An arginine, long and positively charged, stands at the edge of a greasy helical patch on our target, a LuxR family transcriptional regulator from an Armatimonadota bacterium. Facing it is a helical minibinder of 83 residues.

Target: MPSQRTTKKNPLSPRETEVLGLVAQGLTSREISDELGIQKCTVDYHLERVFRKLGVRNRVHAVRIALQRGYIPLYTSDAD

Starting binder: QPRRLYAAFPLSPREIRERAREVARRLGRPVDPEKLARAGAFAEVVERNRDDPEKMEAEVREILPEGDPFVEEFREALRRRAQ

Backbone model:
Amino acid sequence: MPSQRTTKKNPLSPRETEVLGLVAQGLTSREISDELGIQKCTVDYHLERVFRKLGVRNRVHAVRIALQRGYIPLYTSDAD
Amino acid sequence: QPRRLYAAFPLSPREIRERAREVARRLGRPVDPEKLARAGAFAEVVERNRDDPEKMEAEVREILPEGDPFVEEFREALRRRAQ
Repeated sequence: MPSQRTTKKNPLSPRETEVLGLVAQGLTSREISDELGIQKCTVDYHLERVFRKLGVRNRVHAVRIALQRGYIPLYTSDAD
Repeated sequence: QPRRLYAAFPLSPREIRERAREVARRLGRPVDPEKLARAGAFAEVVERNRDDPEKMEAEVREILPEGDPFVEEFREALRRRAQ
């Protein structure tokens, strides 16, 4: 069933999870920085940590892995 | 010959995102977060490489596989702005 996820031991911090969730909504780092009220370089720093923690080399792979492991939601509500 | 028109790539980050959402609607599926992330990655590459279309295309290839509908749409938009 799609409602069951393997979310045990999410290695991402709450901020990293939040940033990656916004990446999964298609926002650029600049748009994320505006949304969260932080600097773009801080957003990029969080993404670099995400990449290292997940063993990926870019944000698209990060989203794929995080979805598979249940660290971020499977869908967005904007399409509805 | 296409060149520096890419400093003003024809699609904004918002427009790229909307095209990804439109594809999801055509398929009758919820918005696919991976496809939205690809749209955002396109926007990042465009912003980073406005003055270098060859580098821009190389970085797009690193993010998206060839034959991806968004890559094809991106290349078409780039060609139209260059003409």

That arginine is the target's Arg59, which forms a salt bridge with binder Glu44. Every structure and verdict here reflects a computer's view of the interface, with nothing measured in a lab. Each mutant is built on the baseline, the best design so far, and compared with it. Mutations are always in the binder, and the residues they touch are the target's.

Problem. Arg38, in the binder's second helix, rests on Val60, close to the like charge of Arg64. Is Arg38Tyr better, worse or a tie?

Solution. Far better, by prediction, and it becomes the baseline. Tyrosine keeps the Val60 contact and hydrogen-bonds to Arg64, probably replacing repulsion with attraction.

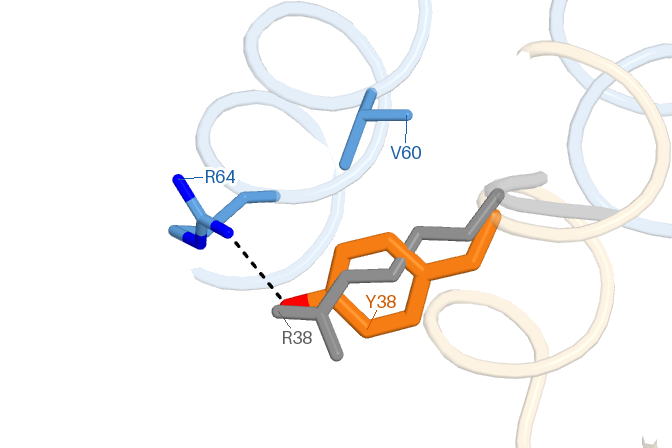
Arg38Tyr beside Val60 and Arg64, with the old side chain gray, the new one orange and target residues blue. The close-ups each come from a single predicted structure, whose polar contacts are dashed; the description keeps to bonds found in a majority of the models.

Problem. Gly40, also in the second helix, grazes Gly26 and Thr28. Would Gly40Tyr bind more weakly or more strongly?

Solution. Much more weakly, the prediction says. No reliable binding arrangement emerges, perhaps because a ring cannot fit where glycine lies so near the target.

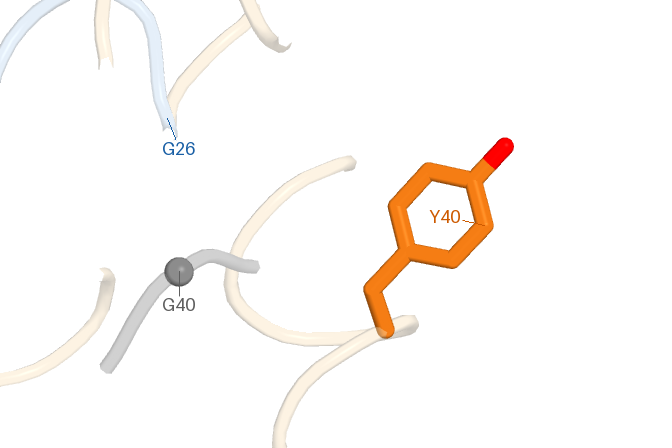
Gly40Tyr near Gly26, overlaid on the baseline's pose.

Problem. Arg17, in the first helix, lies against Gly26, hydrogen-bonds to its backbone and forms a salt bridge with Glu31. Pro30, in a loop, brushes Tyr75. With Arg17Asn and Pro30Asn, is the complex more or less stable?

Solution. Far less stable, as modelled, with no dependable placement. Asparagine lacks arginine's reach and charge, but either mutation could be responsible.

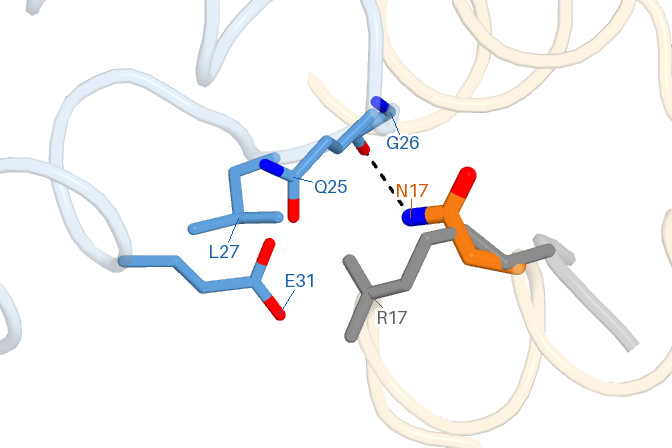
Arg17Asn with Gln25, Gly26, Leu27 and Glu31.

Problem. Return to Gly40, just within reach of Gly26 and Thr28. Does Gly40Phe improve binding?

Solution. No, predicted binding falls sharply, and the docking is again uncertain. Rings fail with or without a hydroxyl, which suggests bulk is the trouble.

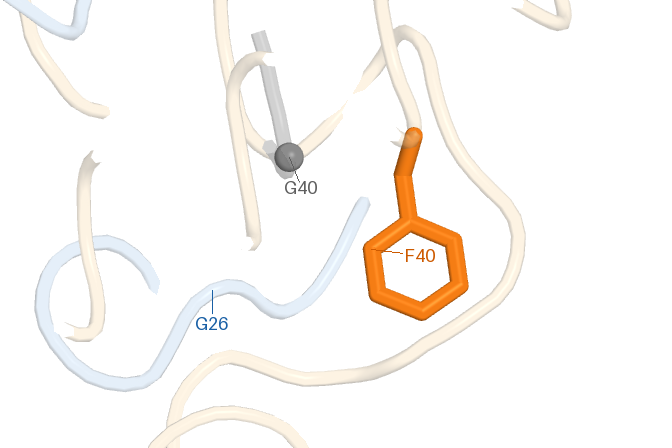
Gly40Phe near Gly26, overlaid on the baseline's pose.

Problem. On the second helix, Ala37 sits against Val63 and Ala41 against Arg59. Are Ala37Arg and Ala41Arg together likely to reinforce the interaction?

Solution. No, they are expected to undermine it badly, leaving no convincing complex. Long, positive side chains plausibly crowd a surface that already carries arginines, though we cannot divide the blame.

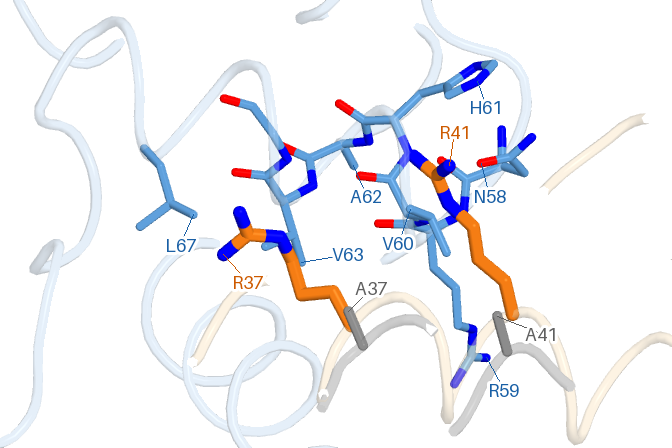
Ala37Arg and Ala41Arg overlaid on the baseline's pose, near Arg59, Val60, Val63 and Arg64.

Problem. Leu36, in the second helix, leans on Gln25. Does Leu36His hold the target more tightly?

Solution. Seemingly not; its computed grip loosens greatly. Histidine still meets Gln25, so the contacts alone do not explain the loss.

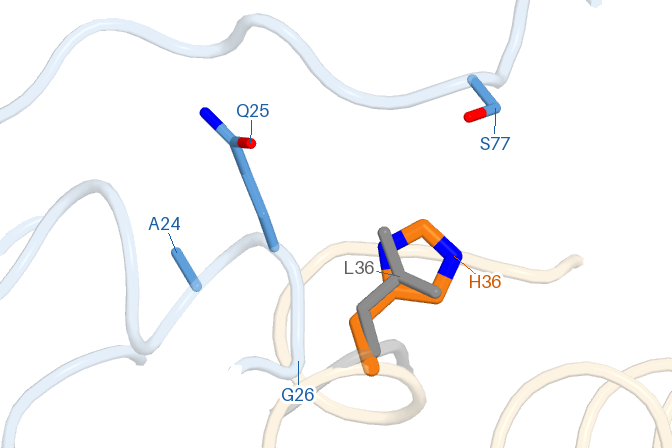
Leu36His with Ala24, Gln25 and Gly26.

Problem. The binder's Ile63, in its third helix, only skims Val60. How would you rate Ile63Val: better, worse or a tie?

Solution. Better, by prediction, so we carry it forward. Valine skims Val60 too. Being one carbon smaller might ease the binder's own packing, but the contacts offer no explanation.

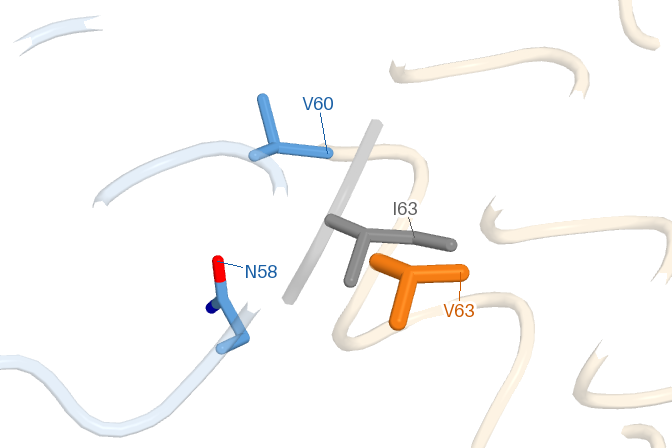
Ile63Val near Asn58 and Val60.

Problem. Consider Leu36 again, resting on Gln25. Would Leu36Phe bind more weakly or more strongly?

Solution. Much more weakly, we predict. The ring makes only glancing contact with Ala24, Gln25 and Gly26. Phenylalanine is hydrophobic too, so leucine's branched shape may matter.

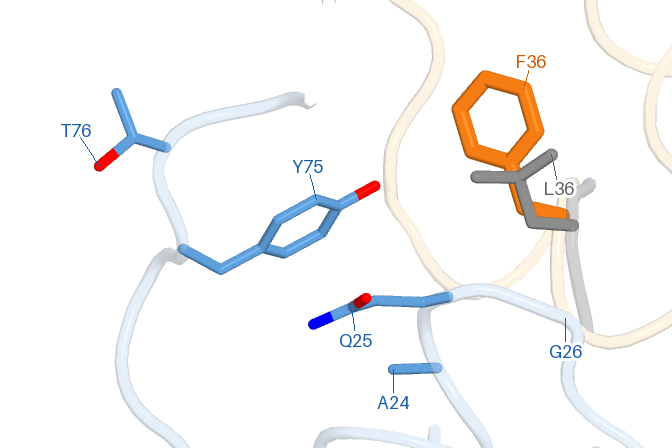
Leu36Phe with Ala24, Gln25, Gly26 and Tyr75.

Problem. If Leu36Arg replaces that same leucine against Gln25, is the complex more or less stable?

Solution. Less stable, as modelled. Arginine keeps the Gln25 contact, while binder Ala37 loses one with Val60. Perhaps a flexible chain imitates leucine better than a ring does, yet still imperfectly.

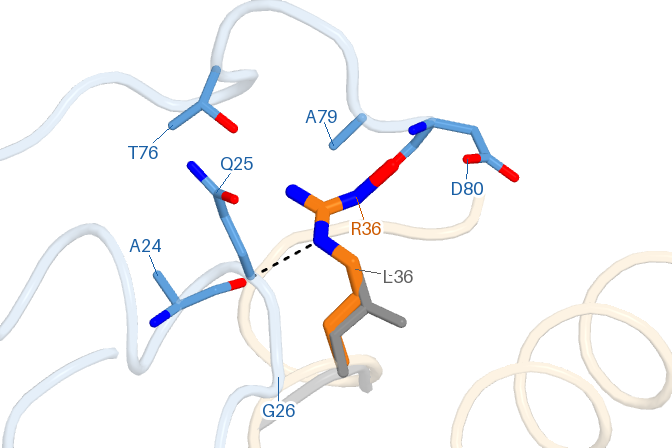
Leu36Arg with Gln25, Thr76 and Asp80.

Problem. Phe74, in the binder's fourth helix, has no lasting contact with the target. Does Phe74Leu improve binding?

Solution. No, predicted binding drops steeply. Leucine makes no lasting contact either, and binder Ala37 slips off Val60. The phenylalanine may support the fold that presents the binding helix.

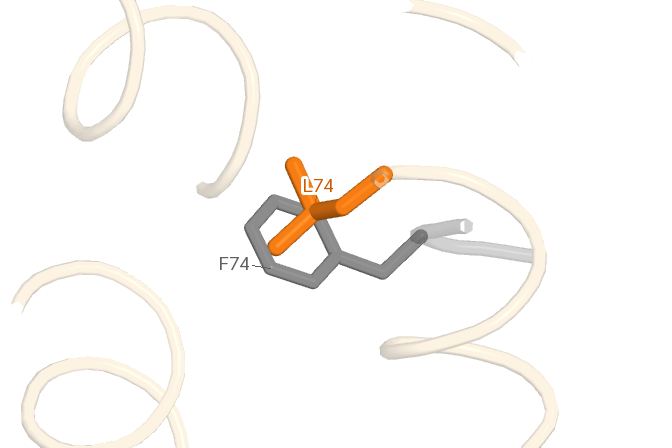
Phe74Leu, with no target residue near enough to draw.

Problem. Glu34, in the second helix, forms a salt bridge with Arg64. Is Glu34Met, paired with Phe74Leu away from the interface, likely to reinforce the interaction?

Solution. No, the pair is expected to undermine it severely. Methionine lies against Val63 and Arg64, while binder Pro33 loses Ala24 and binder Ala37 loses Val60. Since Phe74Leu is very damaging alone, we cannot convict the methionine.

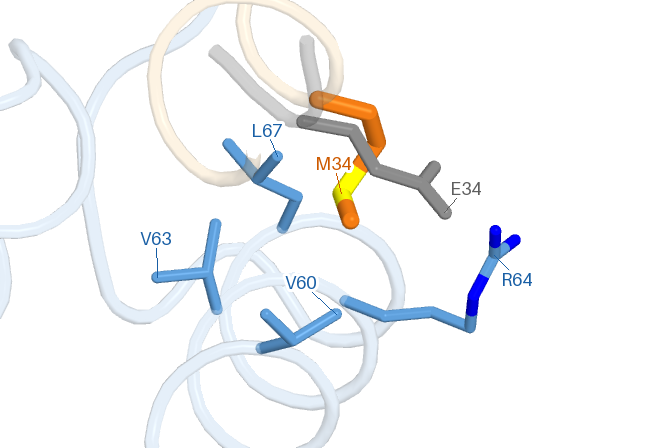
Glu34Met with Val60, Val63, Arg64 and Leu67.

Problem. Glu34 still has its salt bridge to Arg64. Does Glu34Trp hold the target more tightly?

Solution. Seemingly not; the modelled grip loosens. Tryptophan covers Val60, Arg64 and Leu67, and binder Pro33 gains Tyr75, but binder Tyr38 loses its hydrogen bond to Arg64. The large ring may disturb its neighbor.

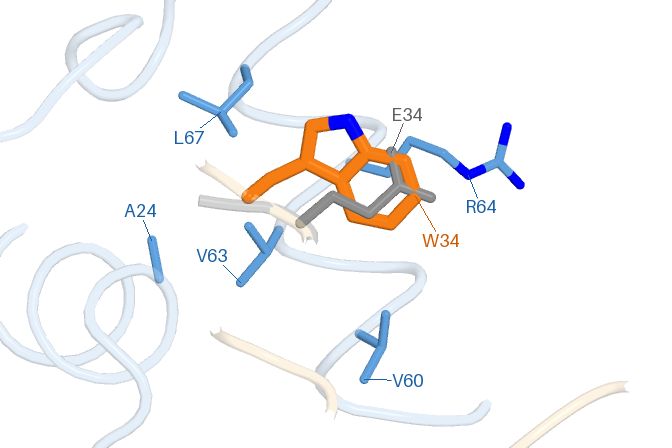
Glu34Trp with Val60, Val63, Arg64 and Leu67.

Problem. Pro10, in a loop, has no steady partner, whereas Pro33, in the second helix, nestles among Ala24, Leu67 and Leu74. Is Pro10Arg with Pro33Val better, worse or a tie?

Solution. Far worse, by prediction, with no trustworthy docking. Proline's compact ring may suit that hydrophobic nook, but neither mutation is tested alone.

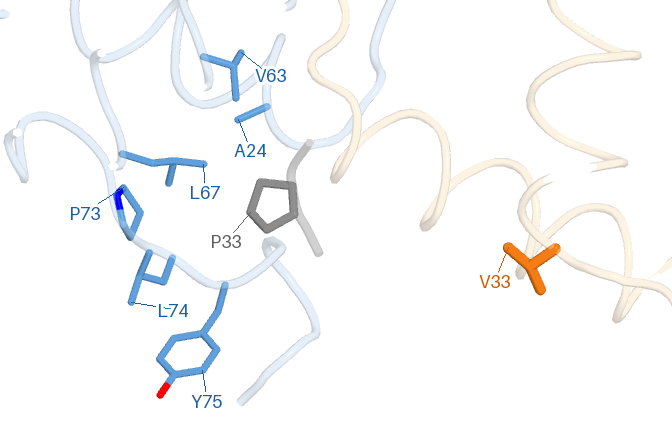
Pro33Val overlaid on the baseline's pose, near Ala24, Leu67 and Leu74.

Problem. Arg17 engages both Gly26 and Glu31. Would Arg17Ala bind more weakly or more strongly?

Solution. Much more weakly, the prediction says, and the binder finds no assured position. This single mutation marks the arginine as a likely anchor, since a methyl group can supply neither its hydrogen bond nor its salt bridge.

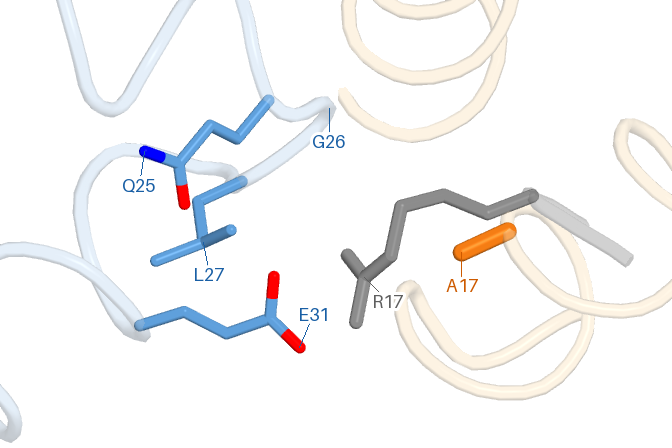
Arg17Ala with Gln25, Gly26, Leu27 and Glu31.

Problem. Pro13, in the first helix, rests on Thr28 and Glu31, and Pro33 on Ala24, Leu67 and Leu74. With Pro13Asn and Pro33Trp, is the complex more or less stable?

Solution. Far less stable, as modelled. The binder shifts: asparagine just reaches Gln25 and Leu27, tryptophan meets Thr76, and binder Arg17 loses Gly26 and Glu31. Tryptophan may overfill the nook, though either mutation could drive the move.

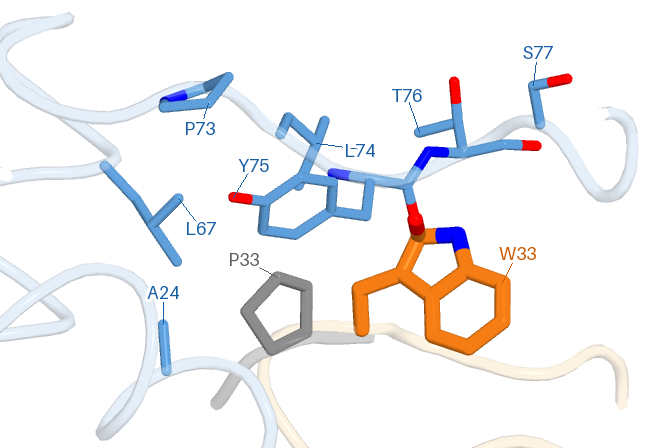
Pro33Trp with Ala24, Leu67, Leu74 and Thr76.

Problem. Tyr38 lies on Val60 and hydrogen-bonds to Arg64. Does Tyr38Asn improve binding?

Solution. No, predicted binding is far poorer. Asparagine scarcely reaches Val60, binder Ala37 loses Val60, and binder Pro13 loses Glu31. Removing the original positive charge is apparently not enough; tyrosine's ring and reach seem to count.

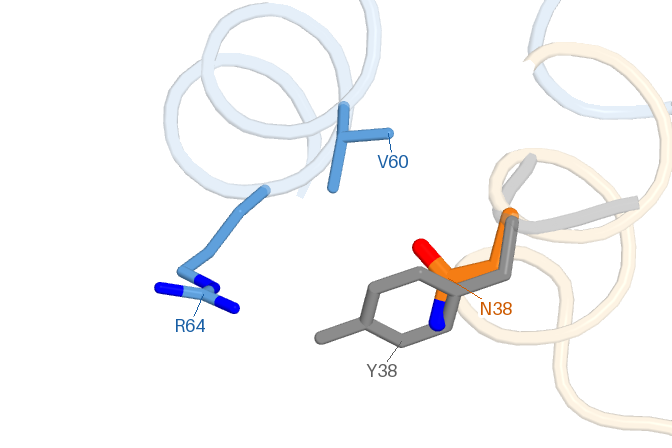
Tyr38Asn beside Val60 and Arg64.

Problem. Glu34 pairs with Arg64, while Arg81, in the fourth helix, has no consistent target contact. Are Glu34Met and Arg81Ala together likely to reinforce the interaction?

Solution. Yes, reinforcement is predicted, and both join the baseline. Methionine spreads over Val63, Arg64 and Leu67, although binder Ala37 loses Val60. A pliable hydrophobic chain may repay the lost salt bridge, but neither mutation can claim the credit alone.

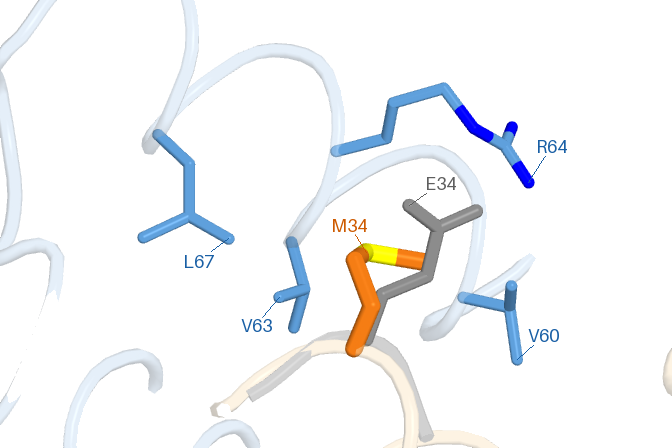
Glu34Met against Val60, Val63, Arg64 and Leu67.

The best design therefore carries Glu34Met, Arg38Tyr, Ile63Val and Arg81Ala. It is predicted to be far better than the start, with a confidently modelled interface.

Final binder: QPRRLYAAFPLSPREIRERAREVARRLGRPVDPMKLAYAGAFAEVVERNRDDPEKMEAEVREVLPEGDPFVEEFREALRRAAQ

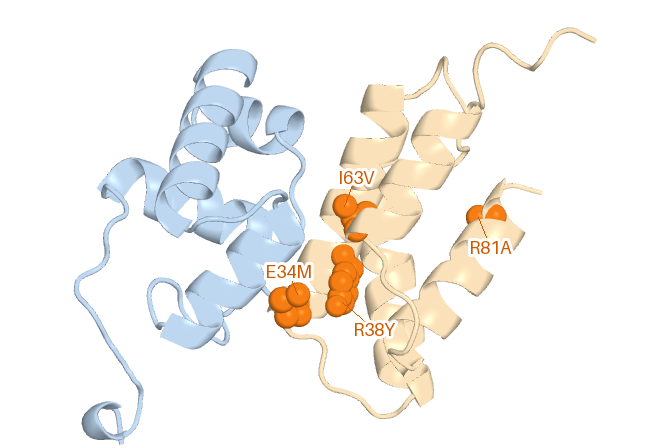
The final complex, with the target pale blue, the binder pale orange and mutated side chains as orange spheres.

So what does this target want? The predictions favor a long, positive side chain at binder position 17, reaching the target's Gly26 backbone and Glu31. Along the second helix, they favor tyrosine at 38 over Val60 and leucine at 36 against Gln25. On less direct evidence, they favor a compact proline at 33 and a flexible methionine at 34, covering the hydrophobic patch around Leu67. Binder Glu44 and Glu47 form salt bridges with the target's Arg59 and Arg30, though no mutant tests them.

The predictions also favor keeping the close approaches small, with glycine at binder position 40 and probably alanines at 37 and 41, and supporting the binder with valine at 63 and phenylalanine at 74. They argue against rings at 36 or 40, tryptophan at 34, a short side chain at 17 or 38, and added positive charge facing the target's Arg59 and Arg64.